A histidine in a surface loop, with leucines and several arginines nearby, marks the binding site on this target, a DUF192 domain-containing protein from Aeromicrobium.

Target sequence: MTRLIVDGRDVAPVEIADTARSRRRGLLGRDGIDGALWLRPCRHVHGLRMRFDLDIAHVTRSGHVIAVDVLRRNRLGSFQRGTASIIEAERGAFEQWGLVAGSHVAAEPAS

Starting minibinder, 79 residues: QQVEFSEELLDKLFKVARKVAKESIEKGDKNLLKIAKKYVKKYSKKEQKKMLKFMKMKQRTYEDDGGKGDPEDFLFGQQ

Predicted complex (target, then binder):
């Protein structure tokens, strides 16, 4: 029911991972995701034992996207100065949504 | 230049991670990176470098979370 908003546009469903358990689990064990998973707070993720490649956005506390990257399976993610949370999606999803460095992101209930 | 882990190296890494979690619990020592440095010595220098990069990432995240919770759950998670 929660929606990912990119630059004021409702683009996809979003799951919020805001407990220690849900952040640690991430997308491990899944074969994909419809929309995105938003890990809050979160400064790093890795792709070890993931079943698919990810698009990763580093987001400030205010919802500003500092950087985007592709995190391939069985690889470590990078640290990015200023990251307060991370958005994960299937590789290629951010292009579809226009989610880039400089974007503003939010999570809103469905209307 | 993301650091890549082969399936063989992942198996080795998670063997080390289990030993680190066990010792951390037994000794009450939350310095997971220090413990890991002992257990990676038998692997090649290239393997050690990759494993310790993972452990450094985990140590940083563990410290950010206040060093709470089960080290095993923490070491095997995505974050």
């Amino acid at each position: 029911m929660t929606r990912l908003i990119v630059d004021g546009r409702d683009v996809a469903p979003v799951e919020i991972a805001d407990t220690a358990r849900s952040r640690r689990r991430g997308l491990l064990g899944r074969d994909g995701i419809d929309g995105a998973l938003w890990l809050r707070p979160c400064r790093h993720v890795h792709g070890l034992r993931m079943r698919f490649d990810l698009d990763i956005a580093h987001v400030t506390r205010s919802g500003h996207v500092i950087a985007v990257d592709v995190l391939r399976r069985n690889r470590l993610g990078s640290f990015q100065r200023g990251t307060a949370s991370i958005i994960e999606a299937e590789r290629g999803a951010f292009e579809q949504w226009g989610l880039v460095a400089g974007s503003h992101v939010a999570a809103e209930p469905a209307s | 230049q993301q650091v890549e882990f082969s399936e063989e190296l992942l198996d080795k890494l998670f063997k080390v991670a289990r030993k680190v979690a066990k010792e951390s619990i037994e000794k009450g020592d939350k310095n997971l990176l220090k413990i890991a440095k002992k257990y990676v010595k038998k692997y090649s220098k290239k393997e050690q470098k990759k494993m310790l990069k993972f452990m450094k990432m985990k140590q940083r995240t563990y410290e950010d979370d206040g060093g709470k919770g089960d080290p095993e759950d923490f070491l095997f998670g995505q974050q």

None of these binders has been made or tested, so every structure and binding effect is a prediction. Each design changes the template, the best binder so far. Changed residues belong to the binder, and the partners they contact belong to the target.

Problem. Binder Glu4 forms a salt bridge with target Arg75. In the first helix, Leu10 rests on Leu48 and Asn74, Phe14 lies against Arg49, and Asp11 has no steady partner. Which binds more strongly, E4Q/L10F/D11Y/F14L or the template?

Solution. The template, by a wide predicted margin. The variant cannot be placed reliably on the target. Lost charge or crowding around position 10 could be responsible, but the changes are not separated.

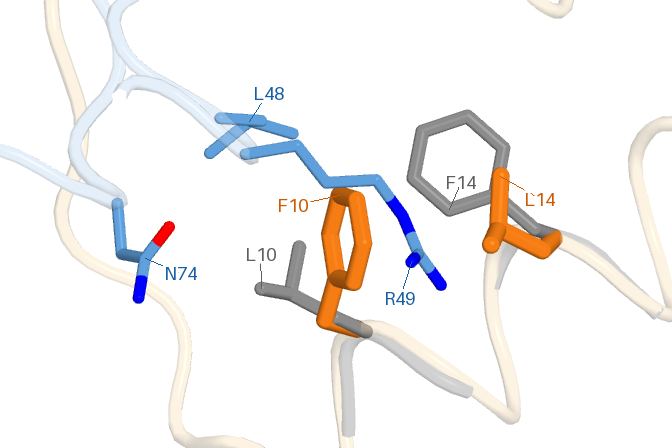
L10F and F14L overlaid on the template's pose near target Leu48, Arg49 and Asn74, with old side chains gray, new ones orange and target residues blue. Each close-up shows one of several predicted models, with close polar atoms joined by dashes; the text counts only contacts that most of the models share.

Problem. Binder Phe5 contacts target Leu48 and Leu76, Met57 covers His44 through His46, and Thr61 grazes His44. Gln78 hydrogen-bonds to Glu88 and the backbone of Arg24, Leu27 and His46. Is F5Y/M57F/T61S/Q78R a stronger binder or a weaker one?

Solution. A stronger one in the prediction, and it becomes the template. Tyr5 keeps the old contacts, Ser61 touches only lightly, and Phe57 extends to target Leu76, Gly77 and Phe79. Arg78 reaches Met50 and forms a salt bridge with Glu88. Broader nonpolar contact and the charge pair may both contribute.

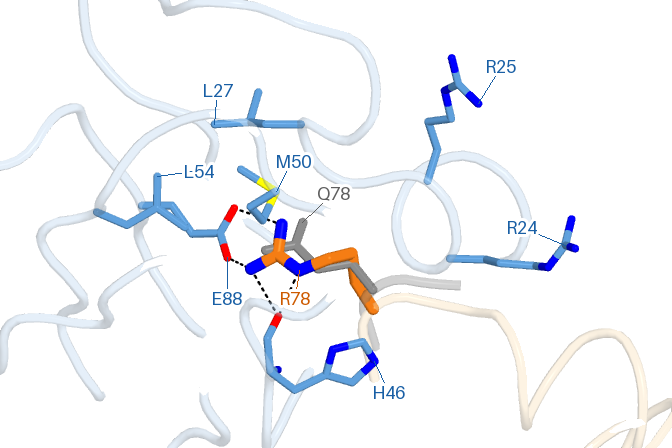
Q78R among target residues including Arg24, His46, Met50 and Glu88.

Problem. Binder Asp73, in the fourth helix, forms a salt bridge with target Arg24. Would D73E help or hurt?

Solution. Neither, as modelled, so the template stays. The longer Glu73 only brushes Arg24, suggesting that this bridge contributes little.

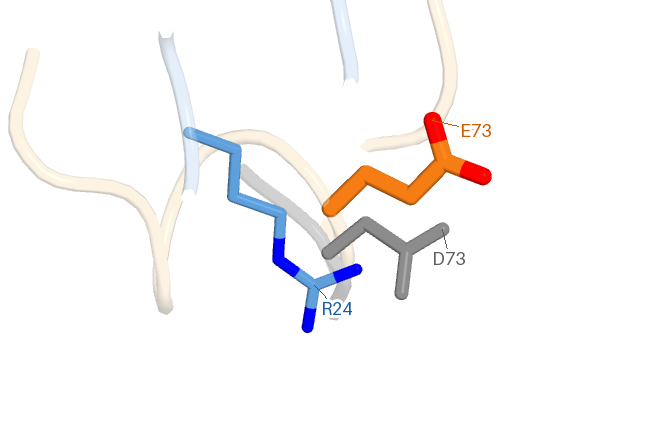
D73E beside target Arg24.

Problem. Binder Leu10 contacts target Leu48, Arg49 and Asn74, and Phe57 spans Val45 and His46 across to Leu76 and Phe79. Asp64 touches Arg43 and hydrogen-bonds to His44, while Arg78 pairs with Glu88. How does L10S/F57I/D64A/R78H rank against the template?

Solution. The template is predicted to bind more strongly. Ser10 hardly reaches the target, Ile57 meets only His44 and Leu76, Ala64 loses its hydrogen bond, and His78 loses the salt bridge. The cost may be shared among these smaller side chains.

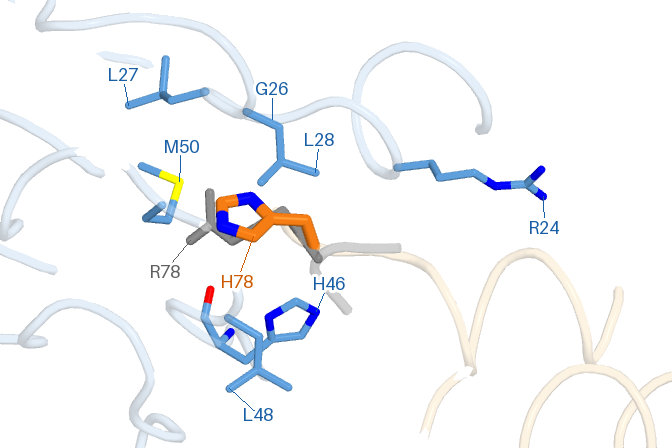
R78H near target Arg24, Leu28, His46 and Met50.

Problem. Binder Leu10 sits against target Leu48, Arg49 and Asn74. Does L10K alone make a stronger binder or a weaker one?

Solution. A much weaker one, by prediction. Lys10 still touches Leu48 and hydrogen-bonds to Asn74, but binder Glu7 and Asp11 lose their salt bridges to Arg49. A positive charge probably sits poorly between a leucine and an arginine.

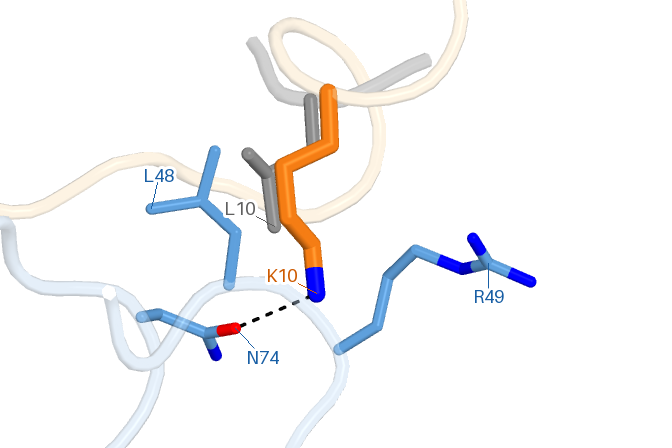
L10K with target Leu48, Arg49 and Asn74.

Problem. Binder Asp65, in the third helix, has no steady partner, and Phe76, in the fourth, skims target Arg24. Would D65E/F76K help or hurt?

Solution. It is predicted to help, and both changes enter the template. Glu65 forms a salt bridge with Arg24, while Lys76 lightly touches Leu28. Glutamate's extra reach may suit this arginine-rich edge, although bridges to Arg49 disappear and neither change is tested alone.

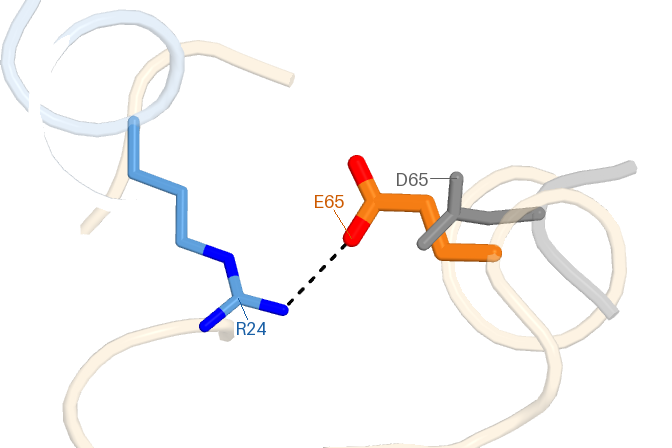
D65E beside target Arg24.

Problem. Binder Leu10 contacts target Leu48 and Asn74, and Lys58 grazes His46. Which binds more strongly, L10Y/K58Y or the template?

Solution. The template appears far stronger, and the model finds no dependable placement for the variant. As with the earlier phenylalanine, a ring at position 10 may fit poorly, though Tyr58 could also be responsible.

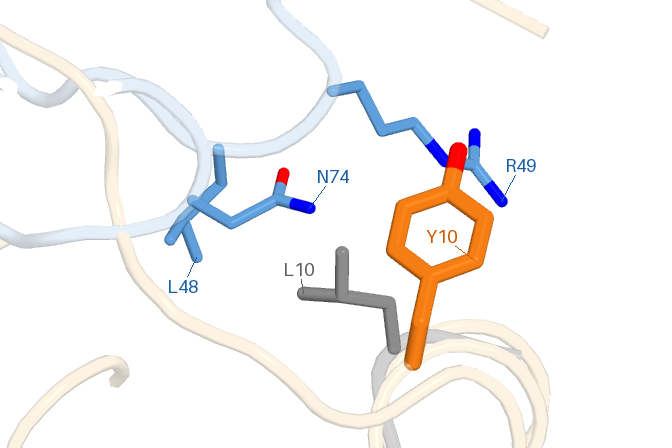
L10Y overlaid on the template's pose near target Leu48, Arg49 and Asn74.

Problem. Binder Val3, in the N-terminal loop, lightly touches target Asn74, Arg75 and Leu76. Is V3E a stronger binder or a weaker one?

Solution. Neither; predicted binding is equivalent, and Val3 stays. Glu3 remains peripheral, while binder Gln2 loses its contacts with target Val70, Leu71 and Arg72. This tip of the chain seems to matter little.

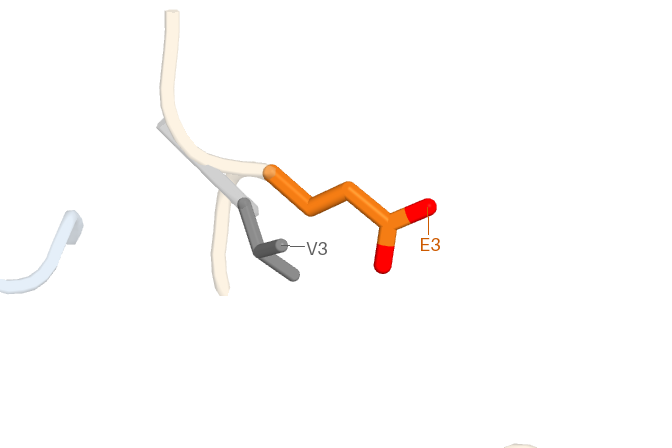
V3E, with no target residue close enough to be drawn.

Problem. Binder Val3 skims target Asn74 through Leu76, Lys58 grazes His46, Asp64 forms a salt bridge with Arg43, and Phe74 lies against Arg24. Would V3A/K58R/D64N/F74W help or hurt?

Solution. The prediction is that it hurts badly. Ala3 stays marginal and Arg58 settles against His46. Asn64 trades the salt bridge for a hydrogen bond to His44, and Trp74 scarcely meets Arg24. Removing an acid and loosening the contact with Arg24 are both plausible causes.

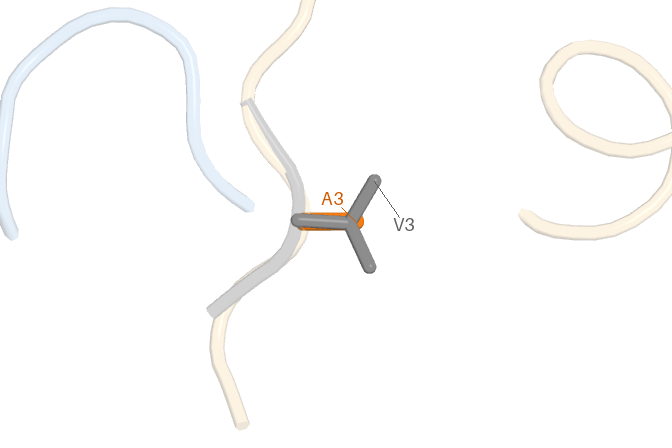
V3A, with no target residue near enough to appear.

Problem. Binder Lys53, in the third helix, rests on target Leu76. Arg78 contacts Arg24, Leu28, His46 and Met50 and pairs with Glu88. How does K53V/R78S rank against the template?

Solution. The template has the stronger computed binding. Val53 nearly loses Leu76. Ser78 keeps backbone hydrogen bonds to Arg24 and His46 and adds one to Arg23, but no longer reaches Leu28, Met50 or Glu88. Side-chain length may matter at either position.

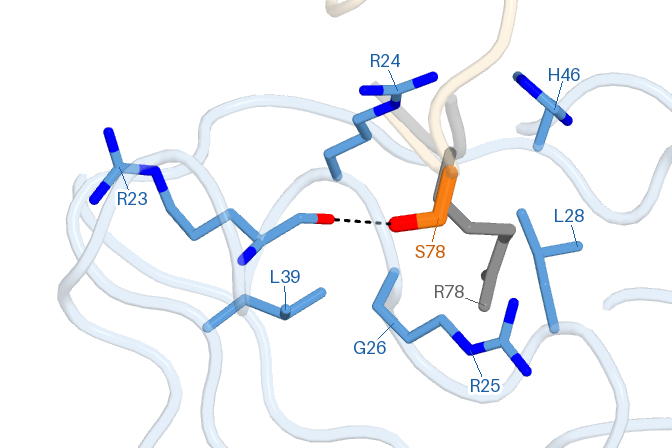
R78S near target Arg23, Arg24, Leu28 and His46.

Problem. Binder Gln2 contacts target Val70 through Arg72 and Arg75, and Val3 skims Asn74 through Leu76. Phe57 covers His44 through His46, Leu76, Gly77 and Phe79, and Gln79 touches Arg23 and Cys42. Is Q2S/V3I/F57L/Q79M stronger or weaker?

Solution. Neither; it is expected to bind equivalently, and the template stays. Ser2 makes a backbone hydrogen bond to Arg75, while Ile3 and Met79 keep the old contacts. Leu57 retains target His44, Leu76 and Phe79, so an aromatic ring may not be essential there.

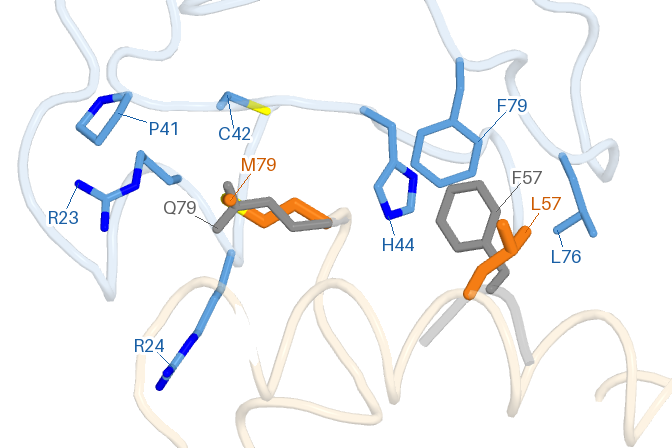
F57L and Q79M with target Arg23, Cys42, His44, Leu76 and Phe79.

Problem. Binder Phe14 lies against target Arg49. Would F14L alone help or hurt?

Solution. Neither, according to the model, and Phe14 stays. Leu14 only grazes Arg49, so close contact here seems optional. The first design's predicted loss therefore more likely involves its other changes.

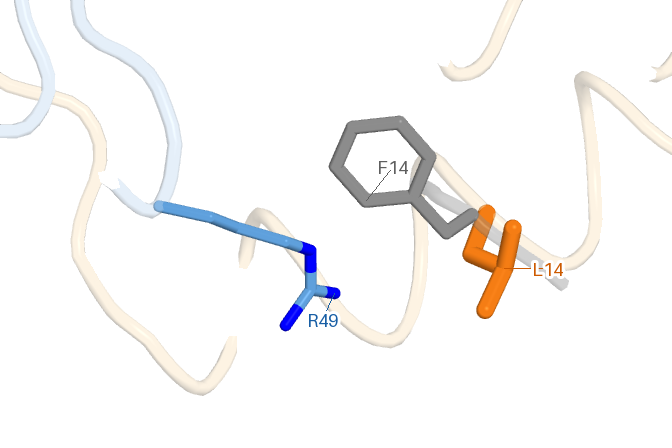
F14L beside target Arg49.

Problem. Binder Phe57 spans the target's His46 and Leu76 loops, and nearby Arg60 rests on target Phe79. Lys68 grazes Arg24, and Phe74 lies against it. Which binds more strongly, F57M/R60F/K68Y/F74D or the template?

Solution. The template, and the predicted gap is large. Met57 loses target Gly77 and Phe79, Phe60 adds Arg43, and Tyr68 and Asp74 make little or no contact. Binder Gly77 and Arg78 lose backbone hydrogen bonds to His46 and Arg24, respectively, suggesting a disturbed C-terminal tail.

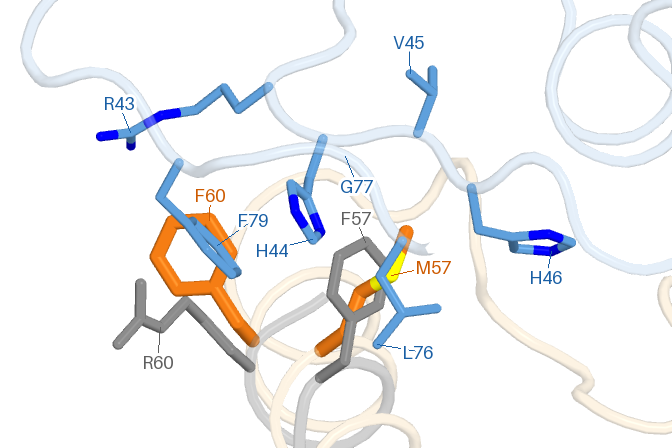
F57M and R60F near target Arg43, His44, His46, Leu76 and Phe79.

Problem. Binder Leu13 grazes target Leu48, Phe54 covers His46 and Leu48, Ser61 hydrogen-bonds to His44, and Phe74 meets Arg24. Is L13K/F54L/S61H/F74Y stronger or weaker?

Solution. Far weaker in the prediction, with no trustworthy binding arrangement. Adding a charge and removing a ring near Leu48 could spoil nonpolar packing, but no single change can be blamed.

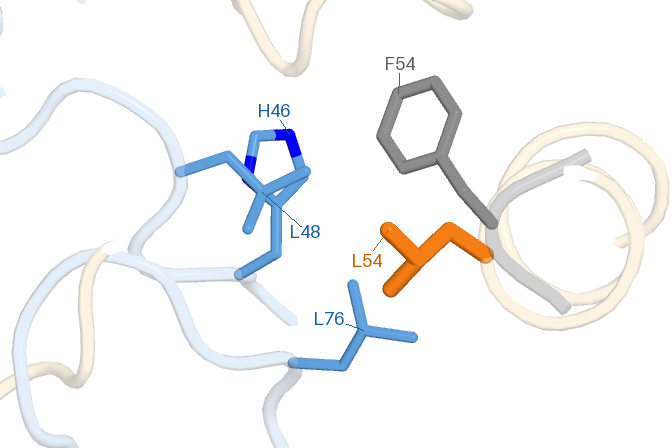
F54L overlaid on the template's pose near target His46, Leu48 and Leu76.

Problem. In the tail, binder Arg78 hydrogen-bonds to the backbone of target Arg24 and His46, touches Leu28 and Met50, and pairs with Glu88. Would R78H alone help or hurt?

Solution. It is predicted to hurt. His78 keeps the backbone bonds and hydrogen-bonds to Glu88, but loses the salt bridge and Met50. Histidine is shorter and usually neutral, so this isolated change suggests that arginine's reach and charge matter.

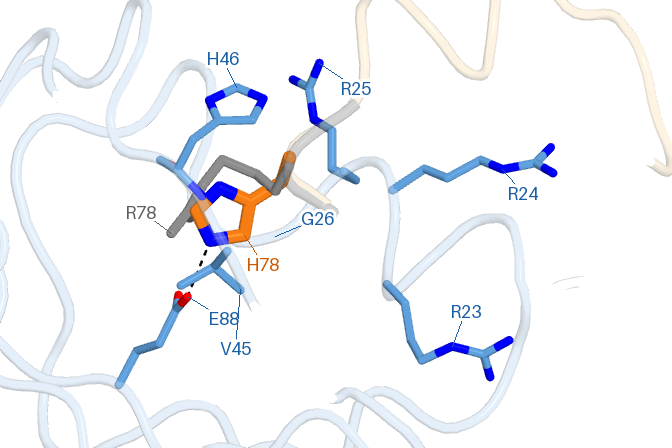
R78H among target Arg24, Gly26, Val45, His46 and Glu88.

Problem. Binder Glu4 pairs with target Arg75, Arg60 rests on Phe79, and Phe74 meets Arg24. The backbone of binder Gly77 hydrogen-bonds to His46. How does E4G/R60W/F74Y/G77S rank against the template?

Solution. The template appears stronger in the model. Trp60 keeps Phe79, and Ser77 keeps its hydrogen bond and touches Arg24. However, Gly4 loses the salt bridge, and Tyr74 and binder Glu65 let go of Arg24. Those losses may outweigh the new contact.

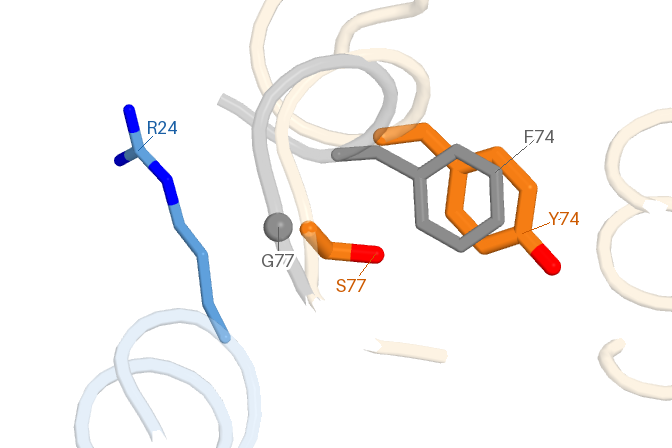
G77S and F74Y near target Arg24.

Problem. Binder Leu32, in the second helix, makes no steady target contact. Is L32F stronger or weaker?

Solution. Stronger by prediction, and it becomes the template. Phe32 also stays off the target. Elsewhere, binder Phe14 gains Leu48 and Asp64 gains His44, while the Ser61 hydrogen bond and the Glu65 bridge to Arg24 vanish. The contacts do not explain the gain; altered packing within the binder is one possibility.

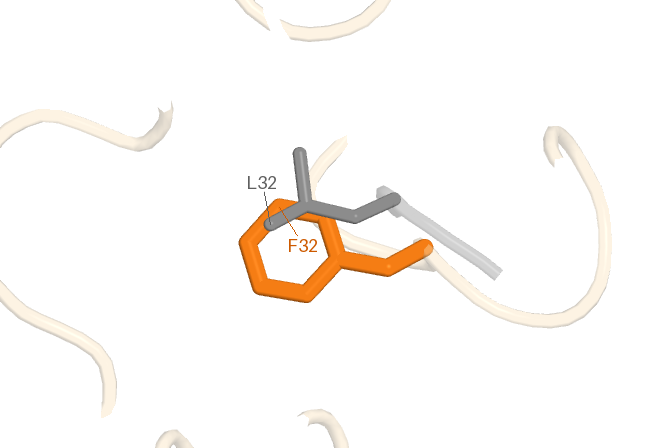
L32F, with no target residue close enough to be shown.

Problem. Binder Glu7 pairs with target Arg73 and hydrogen-bonds to Asn74, while Arg78 links Arg24, Leu28, His46, Met50 and Glu88. Would E7S/R78F help or hurt?

Solution. It is expected to hurt greatly. Ser7 has no steady partner, and Phe78 keeps only Leu28, losing even the backbone bonds. Stripping polar contacts from both ends of the binder probably explains the size of the drop.

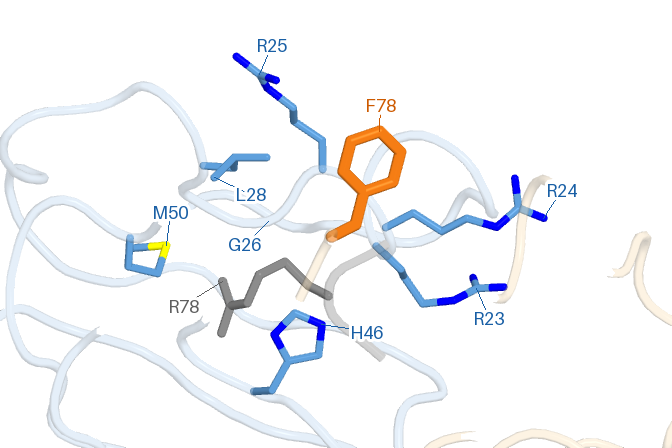
R78F near target Arg24, Leu28, His46 and Met50.

Problem. Binder Val3 skims target Asn74 through Leu76, and Tyr5 contacts Leu48, Asn74 and Leu76. Lys76 sits near the like-charged Arg24, and Arg78 pairs with Glu88. Which binds more strongly, V3I/Y5F/K76F/R78Q or the template?

Solution. The template is predicted to be stronger. Ile3 gains a backbone bond to target Leu76, Phe5 keeps the same partners, and Phe76 grazes Leu28 and Arg49. Gln78 hydrogen-bonds to Glu88 but loses Met50 and the salt bridge. The resemblance to R78H points toward position 78, without isolating it.

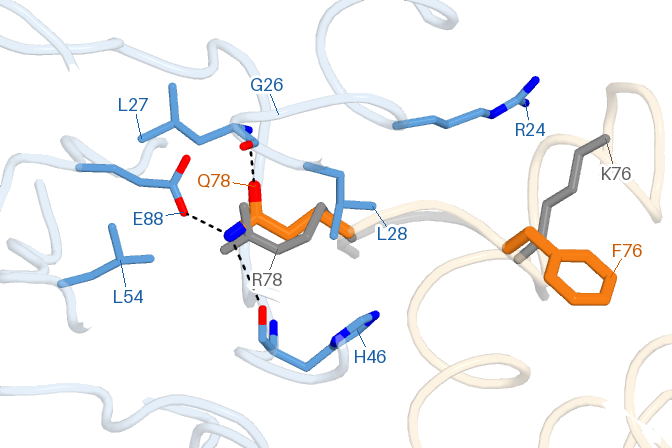
R78Q and K76F near target Arg24, Leu28, His46 and Glu88.

The best design overall carries F5Y/L32F/M57F/T61S/D65E/F76K/Q78R. It has a confidently modelled interface and is predicted to bind far more strongly than the starting binder.

Final sequence: QQVEYSEELLDKLFKVARKVAKESIEKGDKNFLKIAKKYVKKYSKKEQKKMLKFMKFKQRSYEDEGGKGDPEDFLKGRQ

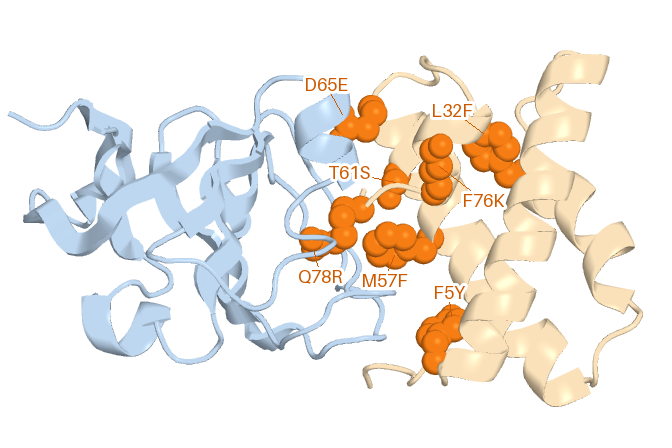
The final complex, with the target pale blue, the binder pale orange and side chains that differ from the start shown as orange spheres.

The predictions favor a binder tail that hydrogen-bonds through its backbone to target Arg24 and His46, with arginine at position 78 reaching Glu88. They also favor nonpolar cover for target His46, Leu48 and Leu76: leucine at binder position 10, rings at 5 and 54, and phenylalanine or perhaps leucine at 57. Acids at 4, 7 and 64 complement the target's basic rim, though their individual value is untested. Phenylalanine at 32 helps without touching the target, while positions 3, 14 and 73 tolerate the single changes tried.

The clearest changes to avoid are lysine at 10 and histidine at 78. Every other replacement of Leu10 or Arg78, and every replacement of Phe74, also comes with weaker predicted binding, but always alongside other changes.